Scientist: A tryptophan on a helix marks this site, beside a strand, a hydrophobic patch and a few arginines. The target is formylmethanofuran dehydrogenase subunit B from Rhodopirellula, possibly just one domain of it: MSEPSRVVCPLCPLHCDDVVVNADGSVQANRCEIAESAGSLVNQVARTDKATLARIAADKQPIRVITSGVDLVAARQLVQWQSDGAIEVEIESDSSLQAIGTVTRRDGIVAATLSEVVTHADLVWLIGEVDPAWPRLEEKLRLESAVSSAADGKRQVKRWERWTADFAGRMHHAIEHLEATEPGSESQTRAKHFHESAYAAIVIGPGAFDAEEAEMTAAMVARITRRRNGSARCVCVTLDLAATLRSVHAWQTNESLASMVSDSETDSTPVIRLAGIGHRMSGDRSVDLQIGGCDPGAEHAKAFMPANPWTNSMVIRGDGSVTLPLQIPTALSVNSPTAIEQLQKVLPEQGRVI

The starting design is a 94-residue minibinder: STKTVEVELAKGNTFTLTIDDDDDDDDEDPDVTASFSNGDSVTVESSERDGDRIVIRLLANPSGHFIPLEILQLAKDLGILEELLKEFFETLAN

Modelled complex:
């Protein structure tokens, strides 16, 4: 009789700490659709392609491994295998999140953890597909009931599905030149609220920007953030599912991890997607082997291996905070191979090059 | 009661976390202190009881790496906390 496992959820960058995984694979996660639907991921049937697996096992070049994120133990293993020349690891992430992350690191934008936002923000702007991507974000930020730093204060919340670069420019102009902005316009109204805030948090989700102009739009957000900090507090928050892997790679190599740039249609090197952590749907790019997540079908992955998404390992949340596991890591209620264990089975055994 | 976790790190540095948890009041938040023996900065931002666990939030700056660390620990399992902190700091140091 197996006891339920309490875990830190691996499936999105919130990494919620109140998830229960039962012995039968069912999940209790306060009605999070992503987490509660993941109970069936370990029961999927592998889809074998012997030619593909043989190519991977015989490959003399580093195999490309793409992922949206992994836990600390898996991250250390991936970085080690890359250092040994067995693999090349690439991040698969949304273009808006990639853009804002790049701009934030380059320009030194003030960031915050979600806990800091909960405590202090009297204004929260949410841009992009935040709610579908991070189902419990509203709950974790206490957006419905939050009184931030004062018992009788009110938190103002505004959502946009997208900012174009043009809209970001109009927003920046309205913030800088409020009295010159068309009275009653959306940008004037939002700029007024922004100027009235003591602590504003701008949360950037997937799909926040158009891909062709994502860096330009992100740069305008950064500019808005930086200029406000002269008078009040303003932070830019994004949740990076790859935060653990990026951090471990940076700490151990002092280099940035490569982002996936393009399809590998002309490259003969095998491509493996690790979708076991944080990937709730099949990728939109074709790979040779997918490990974990939902089987995307033969047109998107020539082979598929199911993997247990549930680990009892340290993670770095998408906001950069480090979260330790809740339980002694002796046994999980679901006893199936993890994505990193499945990957180890398919990689070439020889690591030496003469 | 007072419990201390000590983690020996590279280059003679030691991380020390002290948790002073009042045994006769399950609703009281613990008193927590933290330090590095080499003088690296660490600040305890909050410490609170949440059911059967203690949530400790630190801002740690070992070797110039500014890290917000959230520790979610069952009050009885300090041995596992020691092991996890060692694994984390060793990963950071490499």

How do they meet?

Colleague: Every structure and binding effect here is computed, not measured. The binder's sixth strand pairs with target V322 and L324 through backbone hydrogen bonds. The binder's helix lays L84, L85 and F88 on the patch around target M314, V322 and L324, while binder T91 and L92 reach that tryptophan, W251. Each round is compared with the incumbent, the best design so far.

Scientist: What happens with L85R and E87H, both in the helix?

Colleague: Predicted affinity decreases sharply, and no reliable pose emerges. Binder L85 covers target L324, while E87 touches target L72 and forms a salt bridge with target R76. Putting charge on a hydrophobic contact and removing an ion pair could each hurt.

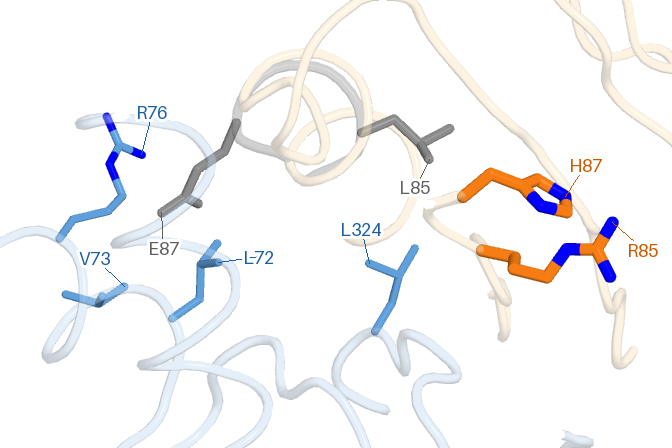
L85R and E87H overlaid on the earlier pose near target L72, R76 and L324, with old side chains gray, new ones orange and target residues blue. In every panel, a dashed line is a polar contact in that particular model; only those that persist from model to model count as bonds in the text.

Scientist: And D77V in a loop, with F88K in the helix?

Colleague: The pair is predicted to be severely damaging, leaving the placement uncertain. Binder D77 has no lasting contact, but F88 rests against target W251, M314 and V322. The likelier culprit is lysine, whose charge would be costly to bury there.

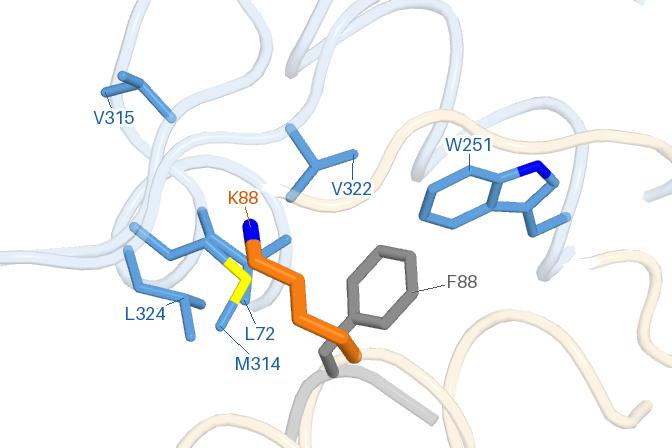
F88K overlaid on the earlier pose, with target W251, M314 and V322.

Scientist: Suppose we take L69A and L85F.

Colleague: By the model, that design is far less likely to bind, and it finds no convincing pose. Binder L69, in the pairing strand, lies against target V322, and alanine may leave a gap. Phenylalanine at 85 may crowd target L324 despite being hydrophobic.

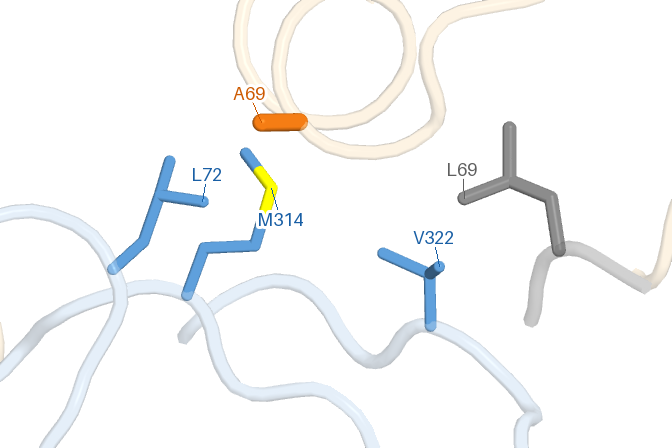
L69A overlaid on the earlier pose, with target L72, M314 and V322.

Scientist: What about the loop edits K11R and A93P?

Colleague: Predicted affinity increases greatly, and both enter the incumbent. Binder position 11 stays off the interface, but P93 meets target W251, which alanine does not steadily reach. Proline rings sit well on aromatic faces, so this plausibly contributes. The pose also shifts: binder P68 moves its backbone bond from target V322 to T323, and binder D52 and R53 lose their salt bridges to target R6 and D17.

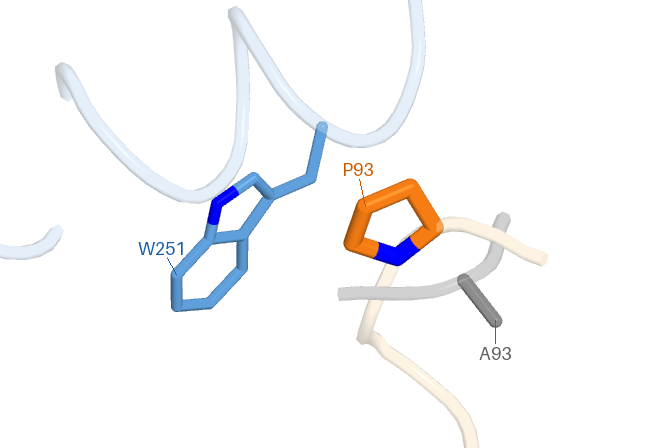
A93P beside target W251.

Scientist: How does the incumbent take L59N, N61K and L72F?

Colleague: Predicted affinity decreases steeply. Binder position 72, in the pairing strand, trades target P325 for D17 and L326. Binder E70 gains a salt bridge to target R317, but P68 loses its backbone bond to target T323. Positions 59 and 61 make no persistent contact, so any harm from them is probably indirect.

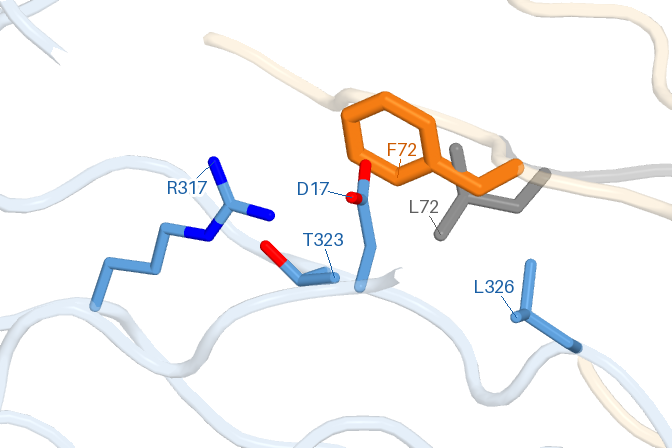
L72F with the old binder overlaid on the new pose, near target D17, T323 and L326.

Scientist: Then V55L, in the fifth strand, with P62I in a loop?

Colleague: These are predicted to be very damaging. Neither position engages the target before or after, and binder E70 even gains the bridge to target R317. The contacts don't explain this outcome.

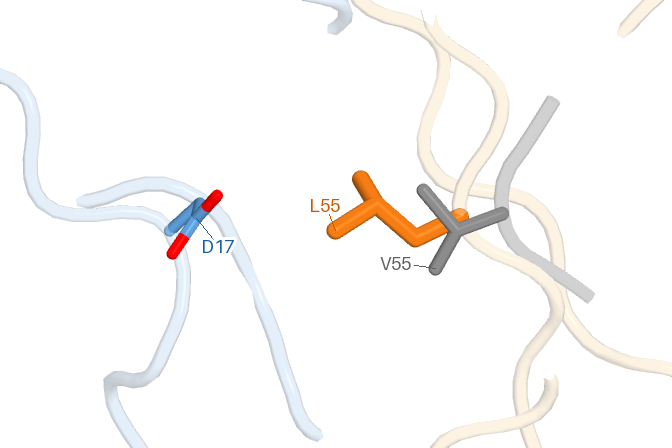
V55L with target D17.

Scientist: What comes of E8P, L72F and L74E?

Colleague: The design is more likely to bind, by the model, and becomes the incumbent. Where leucine touches only target P325, binder F72 spans target V8, D17, L324 and P325. Binder E74 newly grazes target R6, and P8 stays clear. The broader ring looks useful, but L72F also appears in a losing round, so its partners or its seating seem to matter.

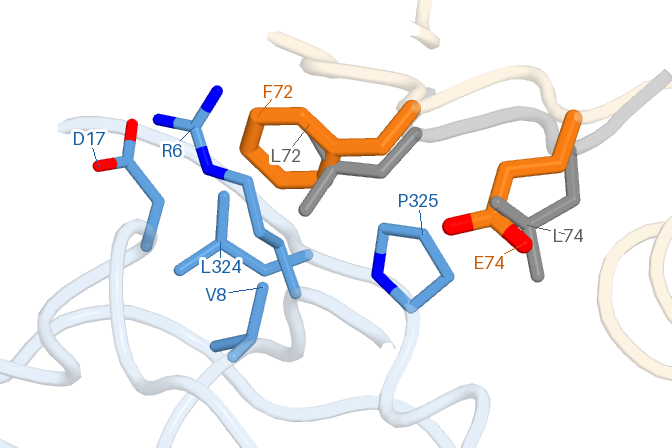
L72F and L74E among target R6, V8, D17, L324 and P325.

Scientist: Where do E70K, L81I and L92F lead?

Colleague: To a large decrease in predicted affinity. Binder E70 bonds to the backbone of target T323 and lies against L324, whereas K70 only brushes target S321 and V322 in a shifted pose. Binder F92 keeps target W251, and position 81 makes no steady contact either way. Lysine removes the like-charge pairing with target D17, but weakened strand pairing may outweigh that.

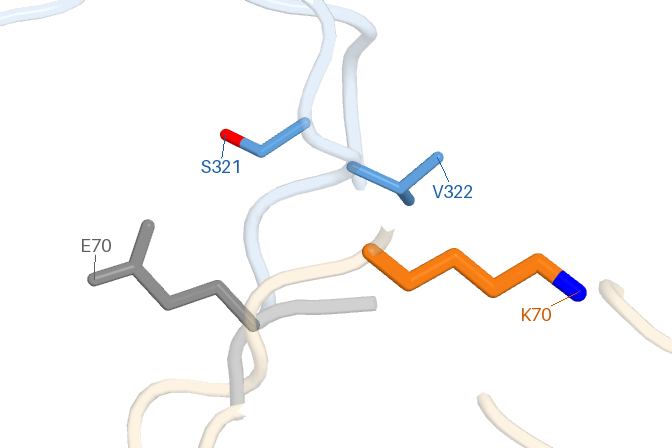
E70K with the old binder overlaid on the new pose, beside target S321 and V322.

Scientist: And D50N, E90W and L92Y?

Colleague: The model makes binding much less likely and cannot place the binder with confidence. Asparagine cannot keep binder D50's salt bridge to target R6. Binder E90 skims target R76 and L92 sits on W251, so two bulky rings might crowd that end. The three effects can't be separated.

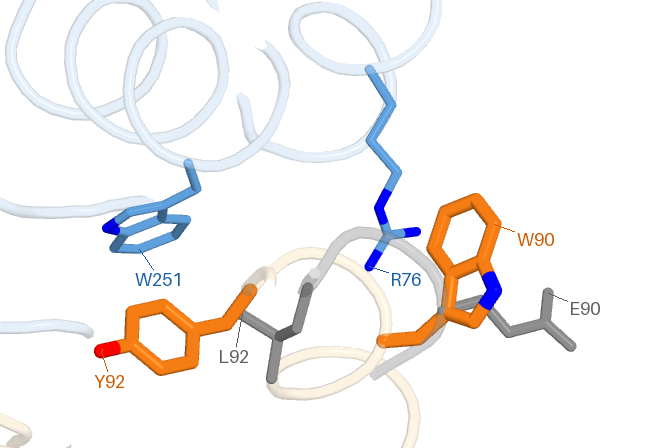
E90W and L92Y near target R76 and W251.

Scientist: How do I67T, in the pairing strand, and F88L fare?

Colleague: They are predicted to be highly damaging. Binder L88 holds target W251 and M314 but trades target L72 and T323 for V322 as the pose moves. Binder position 67 goes from light contact with target W251 and T323 to light contact with V322. Shrinking both side chains may leave too little hydrophobic bulk.

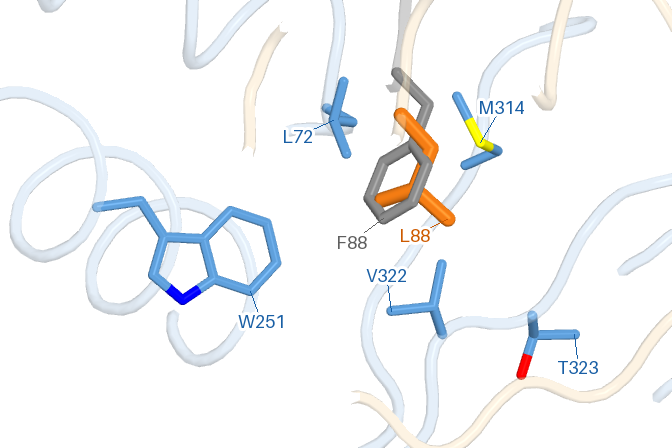
F88L among target L72, W251, M314, V322 and T323.

Scientist: What of F72L, I80M and L84I?

Colleague: Predicted affinity decreases heavily. Of the phenylalanine's partners, binder L72 keeps only target D17. Binder L84 covers target N312, S313, M314 and P325, but isoleucine, branched nearer the backbone, reaches only M314. Position 80 remains marginal, near target Q327. Thinner packing at 72 and 84 is a reasonable explanation.

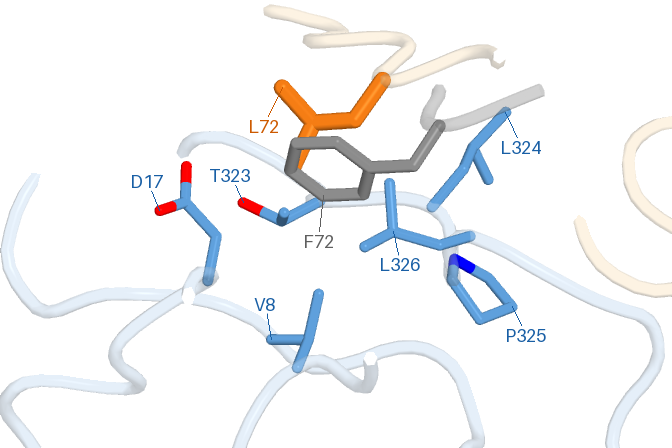
F72L with target V8, D17, L324 and P325.

Scientist: Take K76R, L81E and E90D.

Colleague: This design is less likely to bind, by the model. Binder position 76 stays out of contact, and D90, like glutamate, only skims target R76, now with Q252. Binder E81 brings a charge to the edge of target L324 and Q327, perhaps unwelcome beside the hydrophobic patch. The strand pairing also slips toward target V322.

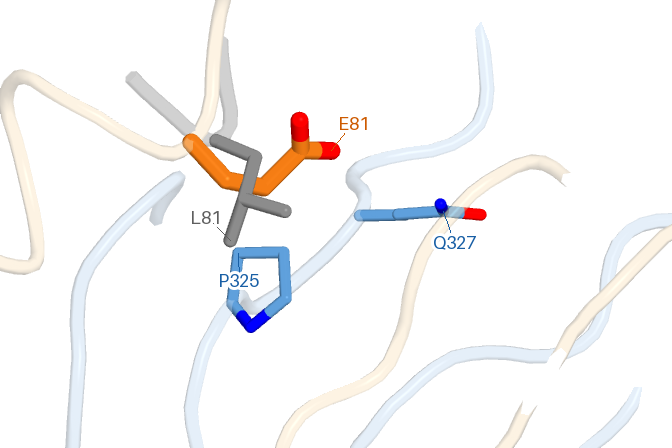
L81E near target P325 and Q327.

Scientist: What do E70Y and E74Y do?

Colleague: Predicted affinity decreases by a wide margin. Yet binder Y70 keeps the backbone bond to target T323 and adds a hydrogen bond to D17, while Y74 goes beyond glutamate's glancing contact to lie on target R6 and Q327. Binder P68 and E87 do lose packing on target V322 and L72. Removing two acids near target arginines may matter, but the contacts give no clear answer.

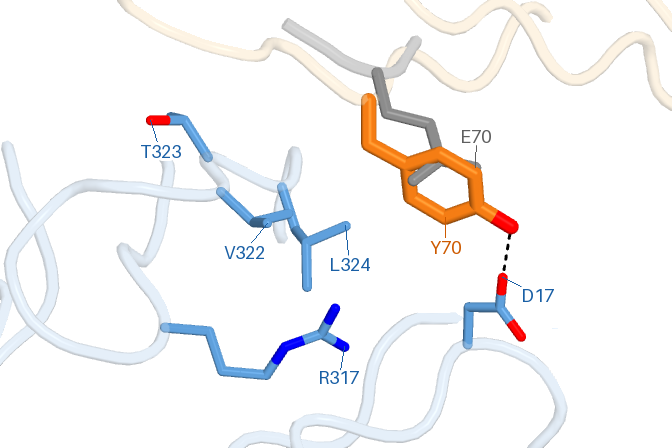
E70Y with target D17, R317, V322, T323 and L324.

Scientist: And K76D with F88L?

Colleague: The pair is predicted to be advantageous and joins the incumbent. Binder D76 has no steady contact. L88 gives up target L72, W251 and T323 and settles on M314 and V322, while binder I67 now packs against target W251 and V322 and P68 bonds to V322's backbone. Since F88L loses alongside I67T, leucine may need isoleucine to fill the space nearby, though K76D could also contribute.

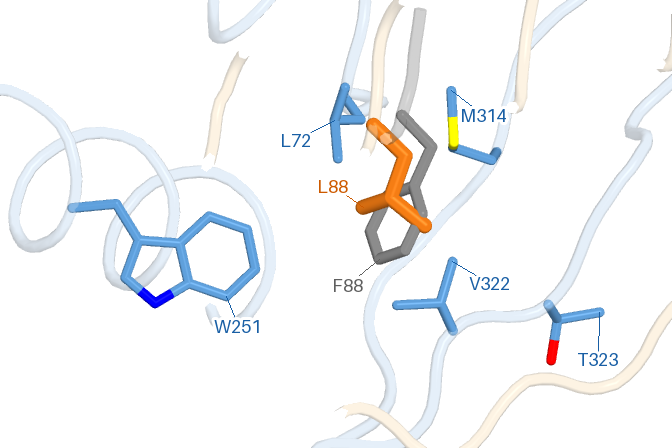
F88L with target L72, W251, M314, V322 and T323.

Scientist: What follows from F72S and T91D?

Colleague: By the model, binding becomes far less likely. Binder F72 covers target V8, D17 and T323 and bonds to L324's backbone, whereas serine scarcely reaches target D17 and L326. Binder T91, in the helix, hydrogen-bonds to target R76 and Q252 and fits against V248 and W251. Aspartate keeps only target R76, and its new salt bridge apparently cannot repay the combined losses.

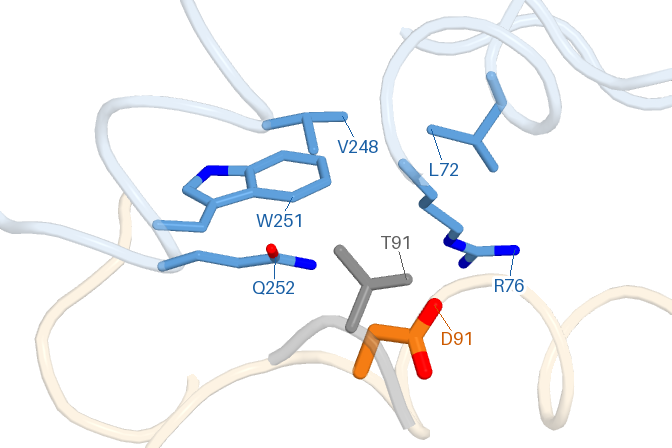
T91D among target R76, V248, W251 and Q252.

Scientist: Which design is best overall?

Colleague: The one carrying E8P, K11R, L72F, L74E, K76D, F88L and A93P. Its modelled interface is confident, and its predicted affinity is far above the start: STKTVEVPLARGNTFTLTIDDDDDDDDEDPDVTASFSNGDSVTVESSERDGDRIVIRLLANPSGHFIPLEIFQEADDLGILEELLKELFETLPN

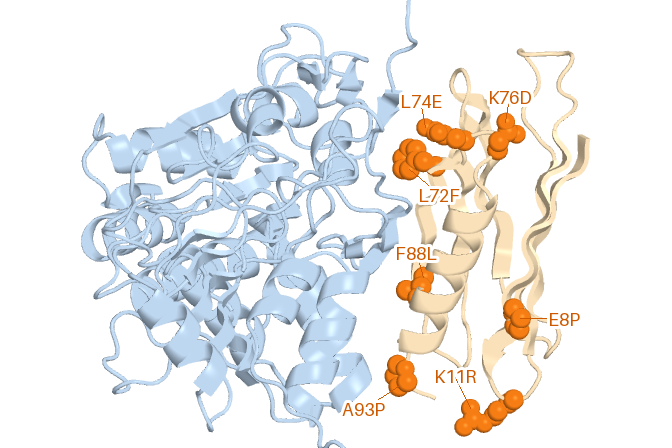
The final complex, with the target pale blue, the binder pale orange and side chains that differ from the start as orange spheres.

Scientist: So what does this target want from a binder?

Colleague: The predictions favor a strand, binder 68 to 72, paired with target V322 to L324, with phenylalanine at 72 reaching target V8 and D17. They favor leucines at binder 69, 81, 84, 85 and 88 over the patch around target M314, V322 and L324, with binder I67, T91, L92 and P93 surrounding target W251. Acids at binder 50, 70 and 87 meet target R6, R317 and R76.

Because the edits come in groups, each preference is an inference. The predictions argue against charge on the hydrophobic patch, smaller side chains at binder 67, 69 or 72, aromatics at 70, 85 or 92, and giving up close packing for a salt bridge.